A phenylalanine on a loop of the target, a DUF4426 domain-containing protein, sits among methionines and other hydrophobic residues, with charged helices nearby. A three-helix minibinder of 74 residues is modelled against this site.

Target sequence: MRLKKLFLGLICCSASIHLLASPTEFDQYLINKQILNNDFKIKNTQALNEILDVISVEDSRTLPFQVDQNMLMEQYNLRADHVEIQGIITTPDFAQFEQSIGVKEVKQLIKKNTLQNCHLLFEHEFQRKNPYAVKLVLASEKETYQLTIPNTECKF

Starting binder: EERYDLRGASRLALILIILFANSDDDRFQAFFKRRRGRNGDAESVEEIIEEFQRIRAEQLREILRRLKRRFDDD

Folding the sequences together gives this model.
Amino acid sequence: MRLKKLFLGLICCSASIHLLASPTEFDQYLINKQILNNDFKIKNTQALNEILDVISVEDSRTLPFQVDQNMLMEQYNLRADHVEIQGIITTPDFAQFEQSIGVKEVKQLIKKNTLQNCHLLFEHEFQRKNPYAVKLVLASEKETYQLTIPNTECKF
Amino acid sequence: EERYDLRGASRLALILIILFANSDDDRFQAFFKRRRGRNGDAESVEEIIEEFQRIRAEQLREILRRLKRRFDDD
């Protein structure tokens, strides 16, 4: 095990319980403001979107953002009924890879990866307990991949 | 020290990792893993996800403090 993993493993067990805990502190805040009810159903969409704009601005502060060579994220917009994510696939040789396995296969694999991480993508209970979708717009040199992934395709 | 703005980037980093790096398809994993990145010897995607989840938790607490100042009086 790597040193960081061994050392942080003890600490991460405590923090992971909090991070994996549902509902999040943000969900609790929304309940306290009566924007959600106790079942996490949205009672005030307009107020929710005003608050989510603060989160969108904060999470967008570093855009355009790239953590590795695979994608440059250009837009992230969190709303009461969807999150929109726009970016460019920047991986070297991606056009050759895309031609090799096919555009349909690339799209299916992106969707599969998304659905394998539903708890990470739908971070808050309000996104799980109300109609909600992740909308992906991913551009490459030759293709634009548009995916809409509703939370009903996830198991929580 | 992180290469990107730590707390502002944690959500975006998690999304990028989910889309490409956390794949069980051999072709996807082989292609995108090879090009993963500059911090890049953390080979376990799970370690990377756990690190950014901790950073996200800190960021969310900061965001909540800002929300309370902006919206909670009156």
């Amino acid at each position: 095990m790597r040193l960081k993993k061994l050392f942080l493993g003890l600490i991460c067990c405590s923090a992971s319980i909090h991070l994996l805990a549902s509902p999040t502190e943000f969900d609790q805040y929304l309940i306290n403001k009566q924007i959600l009810n106790n079942d996490f159903k949205i009672k005030n969409t307009q107020a929710l979107n005003e608050i989510l704009d603060v989160i969108s601005v904060e999470d967008s502060r570093t855009l355009p953002f790239q953590v590795d060579q695979n994608m440059l994220m250009e837009q992230y917009n969190l709303r009461a009924d969807h999150v929109e994510i726009q970016g460019i696939i920047t991986t070297p040789d991606f056009a050759q890879f895309e031609q090799s396995i096919g555009v349909k296969e690339v799209k299916q694999l992106i969707k599969k990866n998304t659905l394998q991480n539903c708890h990470l993508l739908f971070e808050h209970e309000f996104q799980r307990k109300n109609p909600y979708a992740v909308k992906l717009v991913l551009a490459s040199e030759k293709e634009t991949y548009q995916l809409t992934i509703p939370n009903t395709e996830c198991k929580f | 020290e992180e290469r990107y703005d730590l707390r502002g980037a944690s959500r975006l980093a998690l999304i990028l990792i989910i889309l490409f790096a956390n794949s069980d398809d051999d072709r996807f994993q082989a292609f995108f893993k090879r090009r993963r990145g500059r911090n890049g010897d953390a080979e376990s995607v799970e370690e990377i996800i756990e690190e950014f989840q901790r950073i996200r938790a800190e960021q969310l607490r900061e965001i909540l403090r800002r929300l309370k100042r902006r919206f909670d009086d009156d």

All structures and binding effects here are predicted, and none is measured. Each variant is made from, and compared with, the best design so far, and is dropped unless described as kept. Changed residues belong to the binder and their contact partners to the target.

Problem. In helix 3, Glu46 has no steady partner, Phe52 grazes Val67, and Leu64 rests on Glu25, Phe26 and Tyr29. What follows from p.Glu46Phe, p.Phe52Lys and p.Leu64Glu?

Solution. The modelled interface deteriorates sharply, and the binder cannot be placed reliably. Glu64 would bring negative charge to aromatic rings and another glutamate, though either accompanying change could also be responsible.

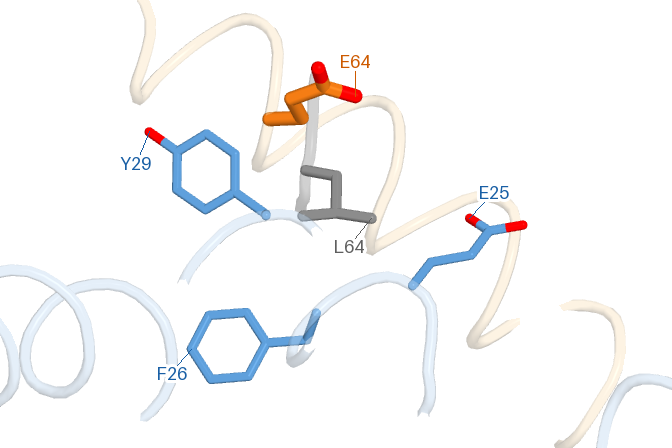
The p.Leu64Glu change, overlaid on the earlier pose near Glu25, Phe26 and Tyr29, with the old side chain gray, the new one orange and target residues blue. Dashes in these pictures mark polar contacts in a single prediction; the description keeps to bonds found in a majority of the models.

Problem. Leu12 in helix 1 contacts Leu63, Phe65, Met73 and Tyr76. How does p.Leu12Val fare?

Solution. The modelled interface is essentially unchanged. Valine no longer reaches Tyr76 but retains the other partners, which apparently suffice.

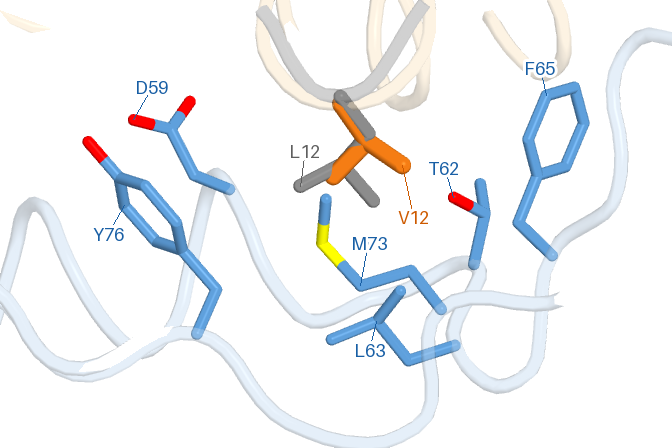
The p.Leu12Val change beside target Leu63, Phe65, Met73 and Tyr76.

Problem. Arg36 in helix 2 brushes Asp68, Gln69 and Asn70. What does p.Arg36Ser do?

Solution. The modelled interface holds steady. Serine finds no lasting partner, suggesting that arginine's glancing contacts contribute little.

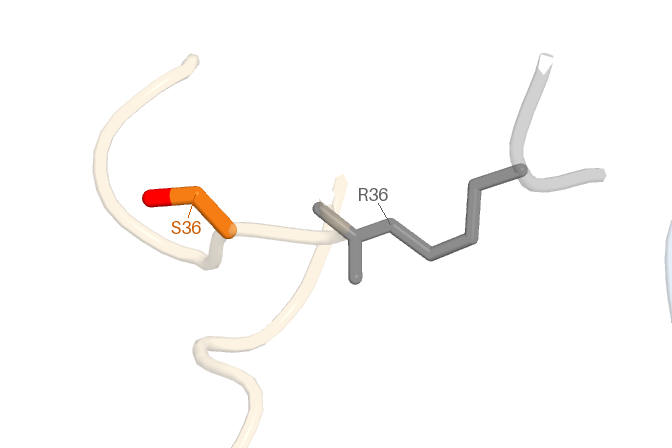
The p.Arg36Ser change, with the old binder overlaid on the new pose and no target residue close enough to draw.

Problem. Arg36 skims the same loop. In helix 3, Leu60 touches His124, while Phe71 covers Ile51 and Val54 and hydrogen-bonds through its backbone to Lys33. What about p.Arg36Lys, p.Leu60Gly and p.Phe71Thr?

Solution. The modelled interface deteriorates severely, leaving no dependable pose. Lost hydrophobic bulk and a helix-weakening glycine are both plausible causes.

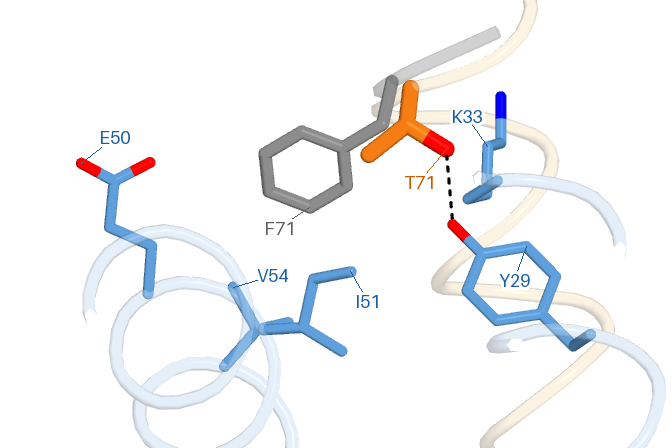
The p.Phe71Thr change near target Lys33, Ile51 and Val54.

Problem. Arg56 in helix 3 forms salt bridges with Asp59 and Glu123. What is the effect of p.Arg56Lys?

Solution. Although the charge is conserved, the modelled interface deteriorates greatly. Lysine holds neither acid, and binder Arg11 loses its hydrogen bonds to the backbone of Leu120 and Leu121. Arginine's longer reach and broad guanidinium group probably let it span both acids and steady the neighborhood.

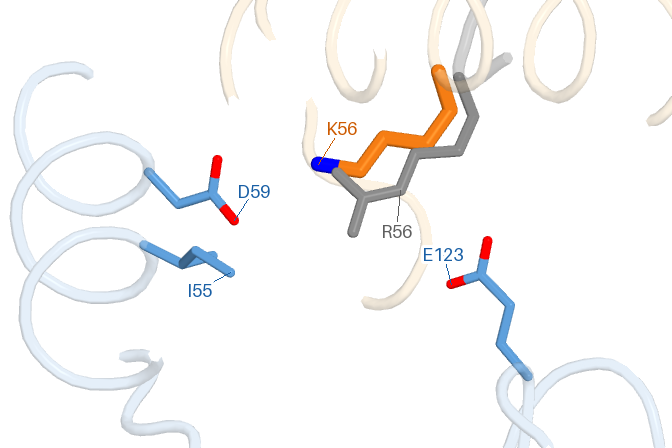
The p.Arg56Lys change beside target Asp59 and Glu123.

Problem. Arg11 in helix 1 touches Asp59, pairs with Glu123, and hydrogen-bonds to Tyr76 and the backbone of Leu120 and Leu121. Loop residues Glu43 and Ser44 lack steady partners. What comes of p.Arg11Tyr, p.Glu43Ala and p.Ser44Ala?

Solution. The modelled interface deteriorates. Tyrosine still bonds to Leu120 and touches Glu123, but loses the salt bridge and the remaining partners. The alanines make no steady contact, so the broken arginine network is the likeliest cause.

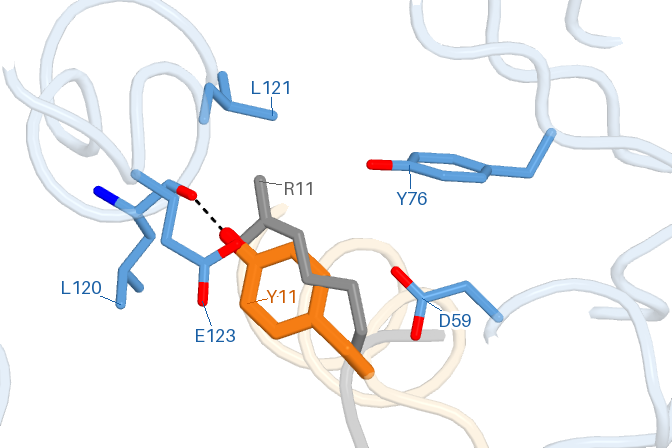
The p.Arg11Tyr change among target Asp59, Tyr76, Leu120, Leu121 and Glu123.

Problem. In the loops, Asp5 grazes Thr62 and Glu43 has no partner; in helix 2, Phe32 lies against Asn70, Thr91 and Phe94. How do p.Asp5Trp, p.Phe32Gln and p.Glu43Asp fare?

Solution. No reliable placement emerges, and the modelled interface deteriorates drastically. Polar glutamine may be a poor substitute for a ring against Phe94, although this variant does not isolate it.

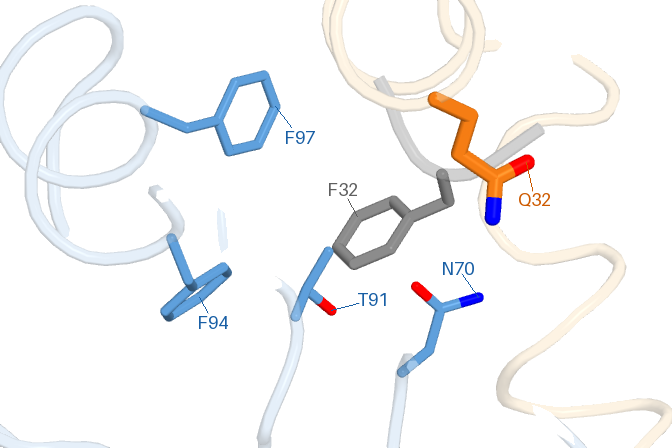
The p.Phe32Gln change, overlaid on the earlier pose near target Asn70, Thr91, Phe94 and Phe97.

Problem. Ala9, just before helix 1, touches Phe65. Leu16, within that helix, contacts Phe65, Val67, Met71 and Met73, and Ile49 in helix 3 meets Leu120. What follows from p.Ala9Phe, p.Leu16Ile and p.Ile49Gln?

Solution. The modelled interface deteriorates markedly. Phe9 still touches Phe65, but Ile16 retains only Met71, Gln49 leaves Leu120, and binder Arg11 loses Tyr76. Added bulk at position 9 may displace helix 1, or polarity at 49 may loosen the packing.

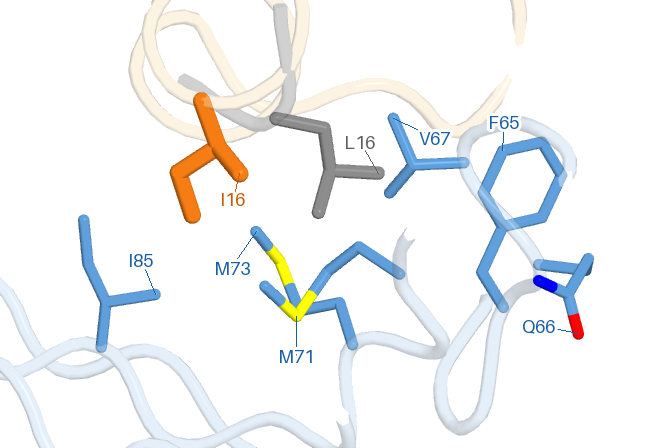
The p.Leu16Ile change near target Phe65, Val67, Met71 and Met73.

Problem. With Leu16 again against Phe65, Val67, Met71 and Met73, what does p.Leu16Ile do alone?

Solution. The modelled interface improves, and the change is kept. Isoleucine retains all those partners, while binder Phe32 gains Phe97, binder Phe52 gains Val67, and binder Phe20 loses Ile110. Its branching may subtly reseat the binder. The previous deterioration therefore probably involves the accompanying changes.

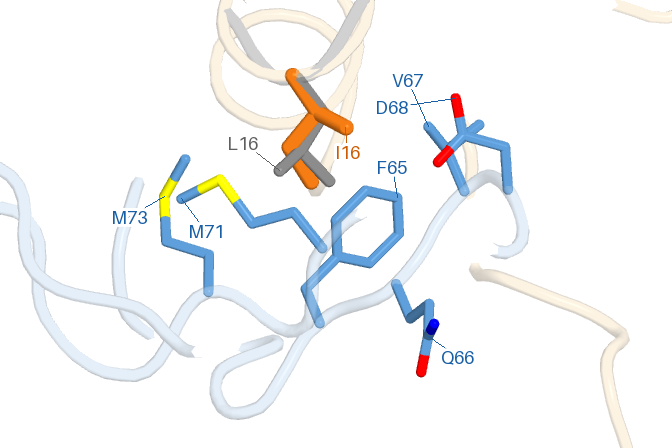
The p.Leu16Ile change beside target Phe65, Val67, Met71 and Met73.

Problem. Arg56 still bridges Asp59 and Glu123. What happens with p.Arg56Gln?

Solution. The modelled interface deteriorates steeply. Neutral glutamine offers only a hydrogen bond to Glu123, and binder Arg11 again loses its backbone partners. Taken with lysine, this suggests that the position needs both arginine's charge and its shape.

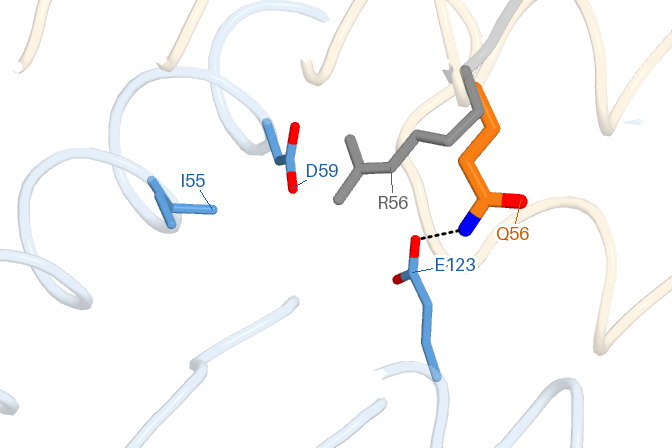
The p.Arg56Gln change beside target Asp59 and Glu123.

Problem. Arg11 holds its network around Glu123, Arg35 in helix 2 brushes Gln69, and Arg66 in helix 3 pairs with Glu58. What results from p.Arg11His, p.Arg35Gln and p.Arg66His?

Solution. The modelled interface deteriorates heavily. His11 reaches only Glu123, and His66 replaces a salt bridge with a hydrogen bond. Gln35 gains contacts with Gln69, Thr91 and Pro92, so the shorter, largely neutral histidines are the stronger suspects.

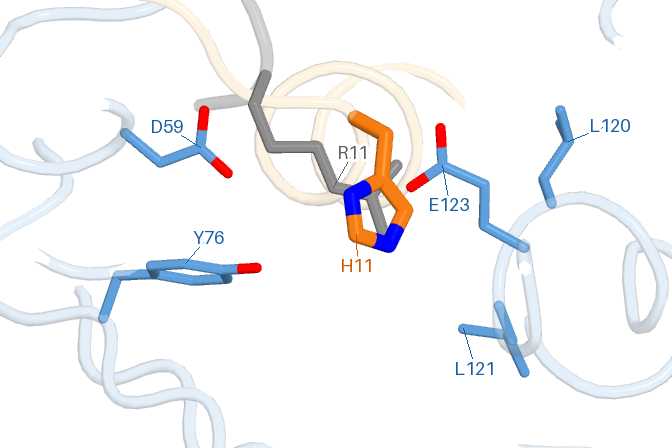
The p.Arg11His change among target Asp59, Tyr76, Leu120, Leu121 and Glu123.

Problem. Arg35 brushes Gln69, Leu60 touches His124, and Leu67 in helix 3 contacts Phe26, Tyr29, Ile51 and Val54. What about p.Arg35Asn, p.Leu60Met and p.Leu67Ile?

Solution. The modelled interface improves, and all three are kept. Asn35 touches Thr91 and forms a backbone-to-backbone hydrogen bond with Gln69. Met60 turns to Phe26, and Ile67 adds Ile55 to the old partners. Fuller hydrophobic packing along helix 3 may help, but the credit cannot be divided.

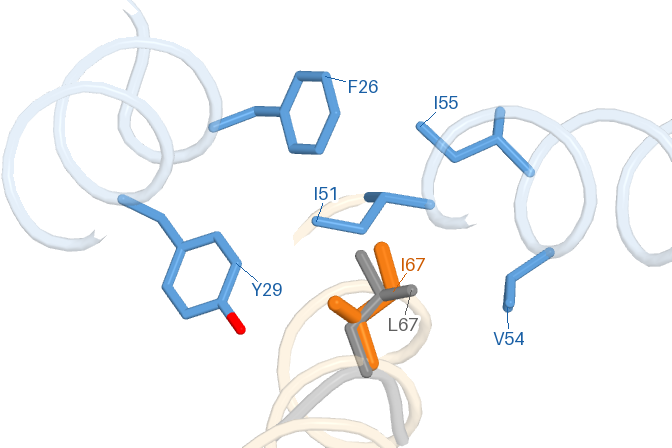
The p.Leu67Ile change among target Phe26, Tyr29, Ile51, Val54 and Ile55.

Problem. In the loops flanking helix 1, Arg7 has no steady partner, Ala9 touches Thr62 and Phe65, and Asn22 hydrogen-bonds to Asn117. How do p.Arg7Glu, p.Ala9Ser and p.Asn22Leu fare?

Solution. The modelled interface deteriorates substantially. Glu7 remains unengaged, Ser9 only grazes Phe65, and binder Arg11 loses its bond to Tyr76. Leu22 merely skims Asn113, Gln116 and Asn117; its side chain cannot hydrogen-bond to these amides, which may explain part of the loss.

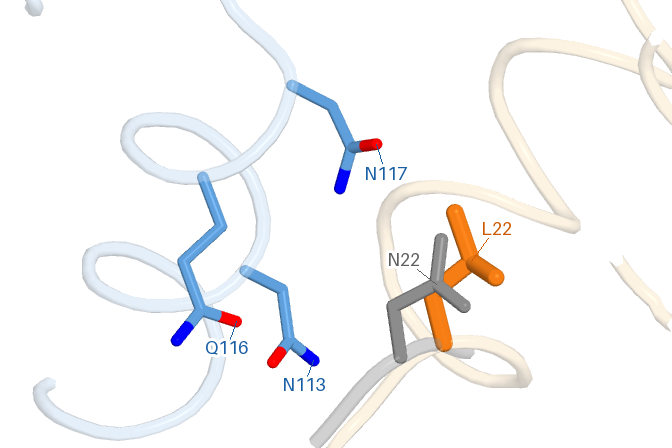
The p.Asn22Leu change near target Asn113, Gln116 and Asn117.

Problem. Arg36 now touches Asp68. In helix 3, Glu50 has no steady partner, and Phe71 covers target Glu50, Ile51 and Val54. What comes of p.Arg36Lys, p.Glu50Tyr and p.Phe71Gly?

Solution. Here the modelled interface deteriorates badly. Lys36 and Gly71 make no lasting contact, and Tyr50 just brushes Leu20. Since position 36 tolerated serine earlier, losing the ring at 71 seems the more likely cause.

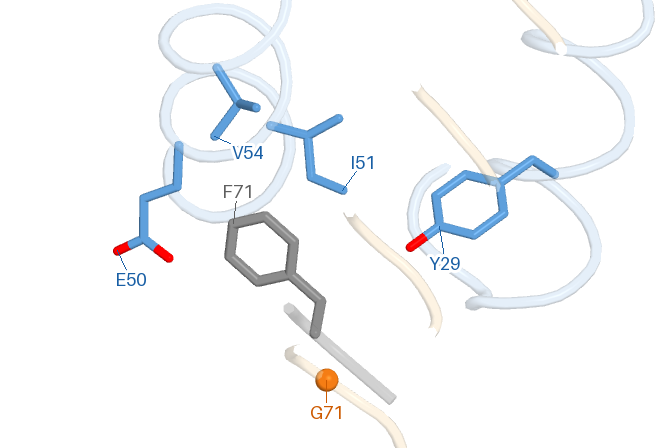
The p.Phe71Gly change near target Glu50, Ile51 and Val54.

Problem. Leu19 in helix 1 reaches Met71, Leu136 and Leu138, with its backbone bonded to Asn113. In helix 3, Ile49 meets Leu120, and Ile63 meets Ile55 and Glu58. What follows from p.Leu19Ile, p.Ile49Leu and p.Ile63Val?

Solution. The modelled interface deteriorates sharply. Leu49 and Val63 keep their partners, but Ile19 retains only the backbone bond. Branching closer to the backbone probably stops it reaching into the hydrophobic pocket.

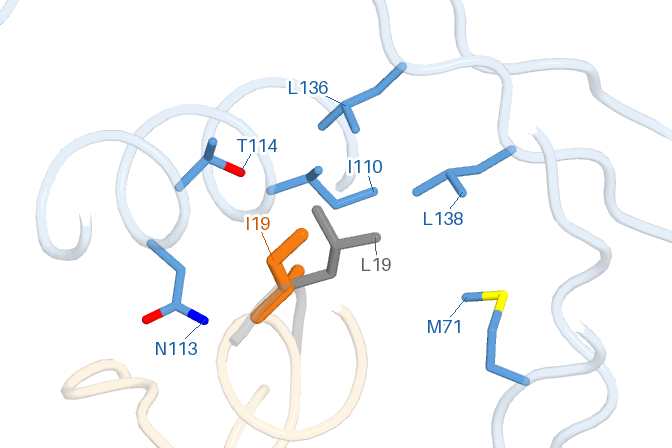
The p.Leu19Ile change near target Met71, Asn113, Leu136 and Leu138.

Problem. Loop residue Asp24 pairs with Lys112, Arg36 touches Asp68, and Arg66 touches Val54 and pairs with Glu58. What do p.Asp24Glu, p.Arg36Phe and p.Arg66Glu do?

Solution. The modelled interface deteriorates. Glu24 trades Lys112 for a hydrogen bond to Gln116, Phe36 stays on Asp68, and Glu66 only grazes Val54. The lost salt bridges plausibly contribute, and Glu58 may repel the new acid at 66.

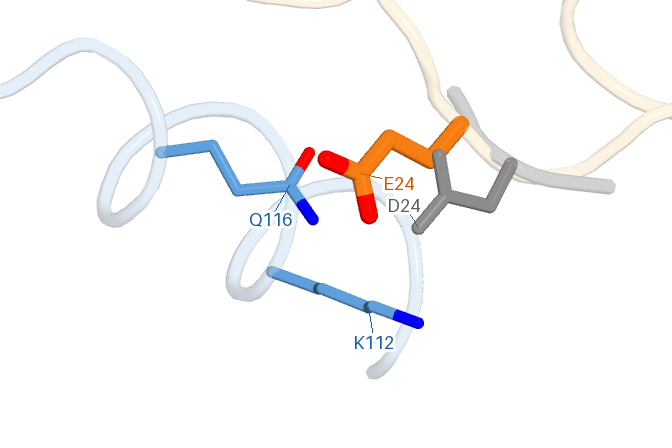
The p.Asp24Glu change beside target Lys112 and Gln116.

Problem. Ala9 rests against Thr62 and Phe65. What does p.Ala9Ser do alone?

Solution. The modelled interface stays about level. Serine keeps Phe65 and hydrogen-bonds to Thr62, with no evident net gain. Its earlier companions, p.Arg7Glu and p.Asn22Leu, thus become likelier causes of that variant's decline.

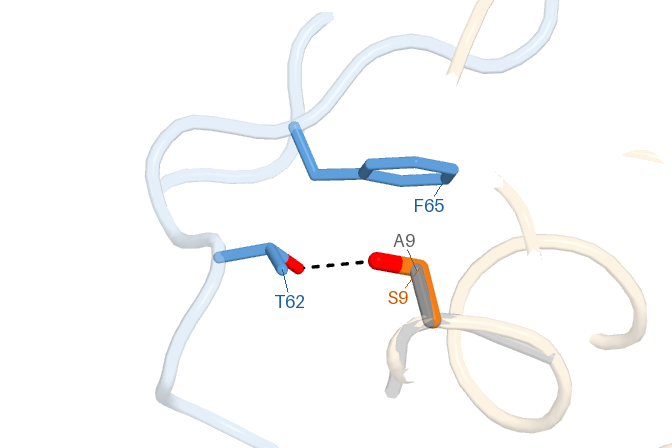
The p.Ala9Ser change beside target Thr62 and Phe65.

The best design overall carries p.Leu16Ile, p.Arg35Asn, p.Leu60Met and p.Leu67Ile. Its modelled interface is greatly improved over the start and is predicted with confidence.

Final binder: EERYDLRGASRLALIIIILFANSDDDRFQAFFKRNRGRNGDAESVEEIIEEFQRIRAEQMREILRRIKRRFDDD

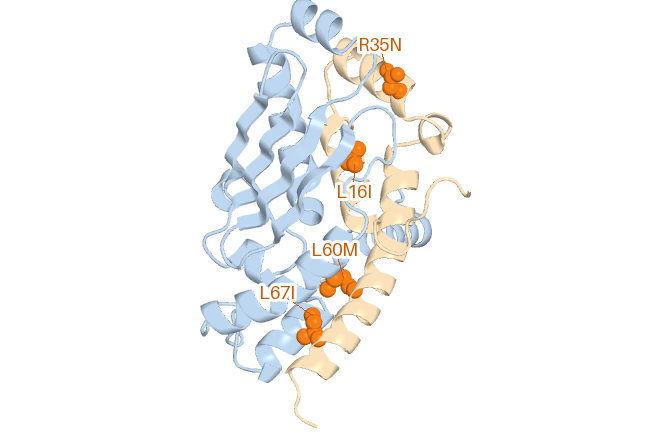
The final complex, with the target pale blue, the binder pale orange and side chains that differ from the start as orange spheres.

The predictions favor arginine at binder position 56, spanning target Asp59 and Glu123, and probably at 11, bonding to Glu123, Tyr76 and nearby backbone. They also favor closely fitted hydrophobic residues: isoleucine at 16 against target Phe65, Val67, Met71 and Met73, and leucine at 19 reaching Leu136 and Leu138.

Evidence from combined changes points to phenylalanines at binder positions 32 and 71, and nonpolar residues at 60, 64 and 67 along target Phe26 and Tyr29. It likewise supports binder Asn22, Asp24 and Arg66, facing target Asn117, Lys112 and Glu58 respectively. Serine at 9 or 36 and valine at 12 appear tolerated. The predictions argue against replacing the central arginines, removing bulk or adding charge at hydrophobic contacts, and assuming that leucine and isoleucine are interchangeable.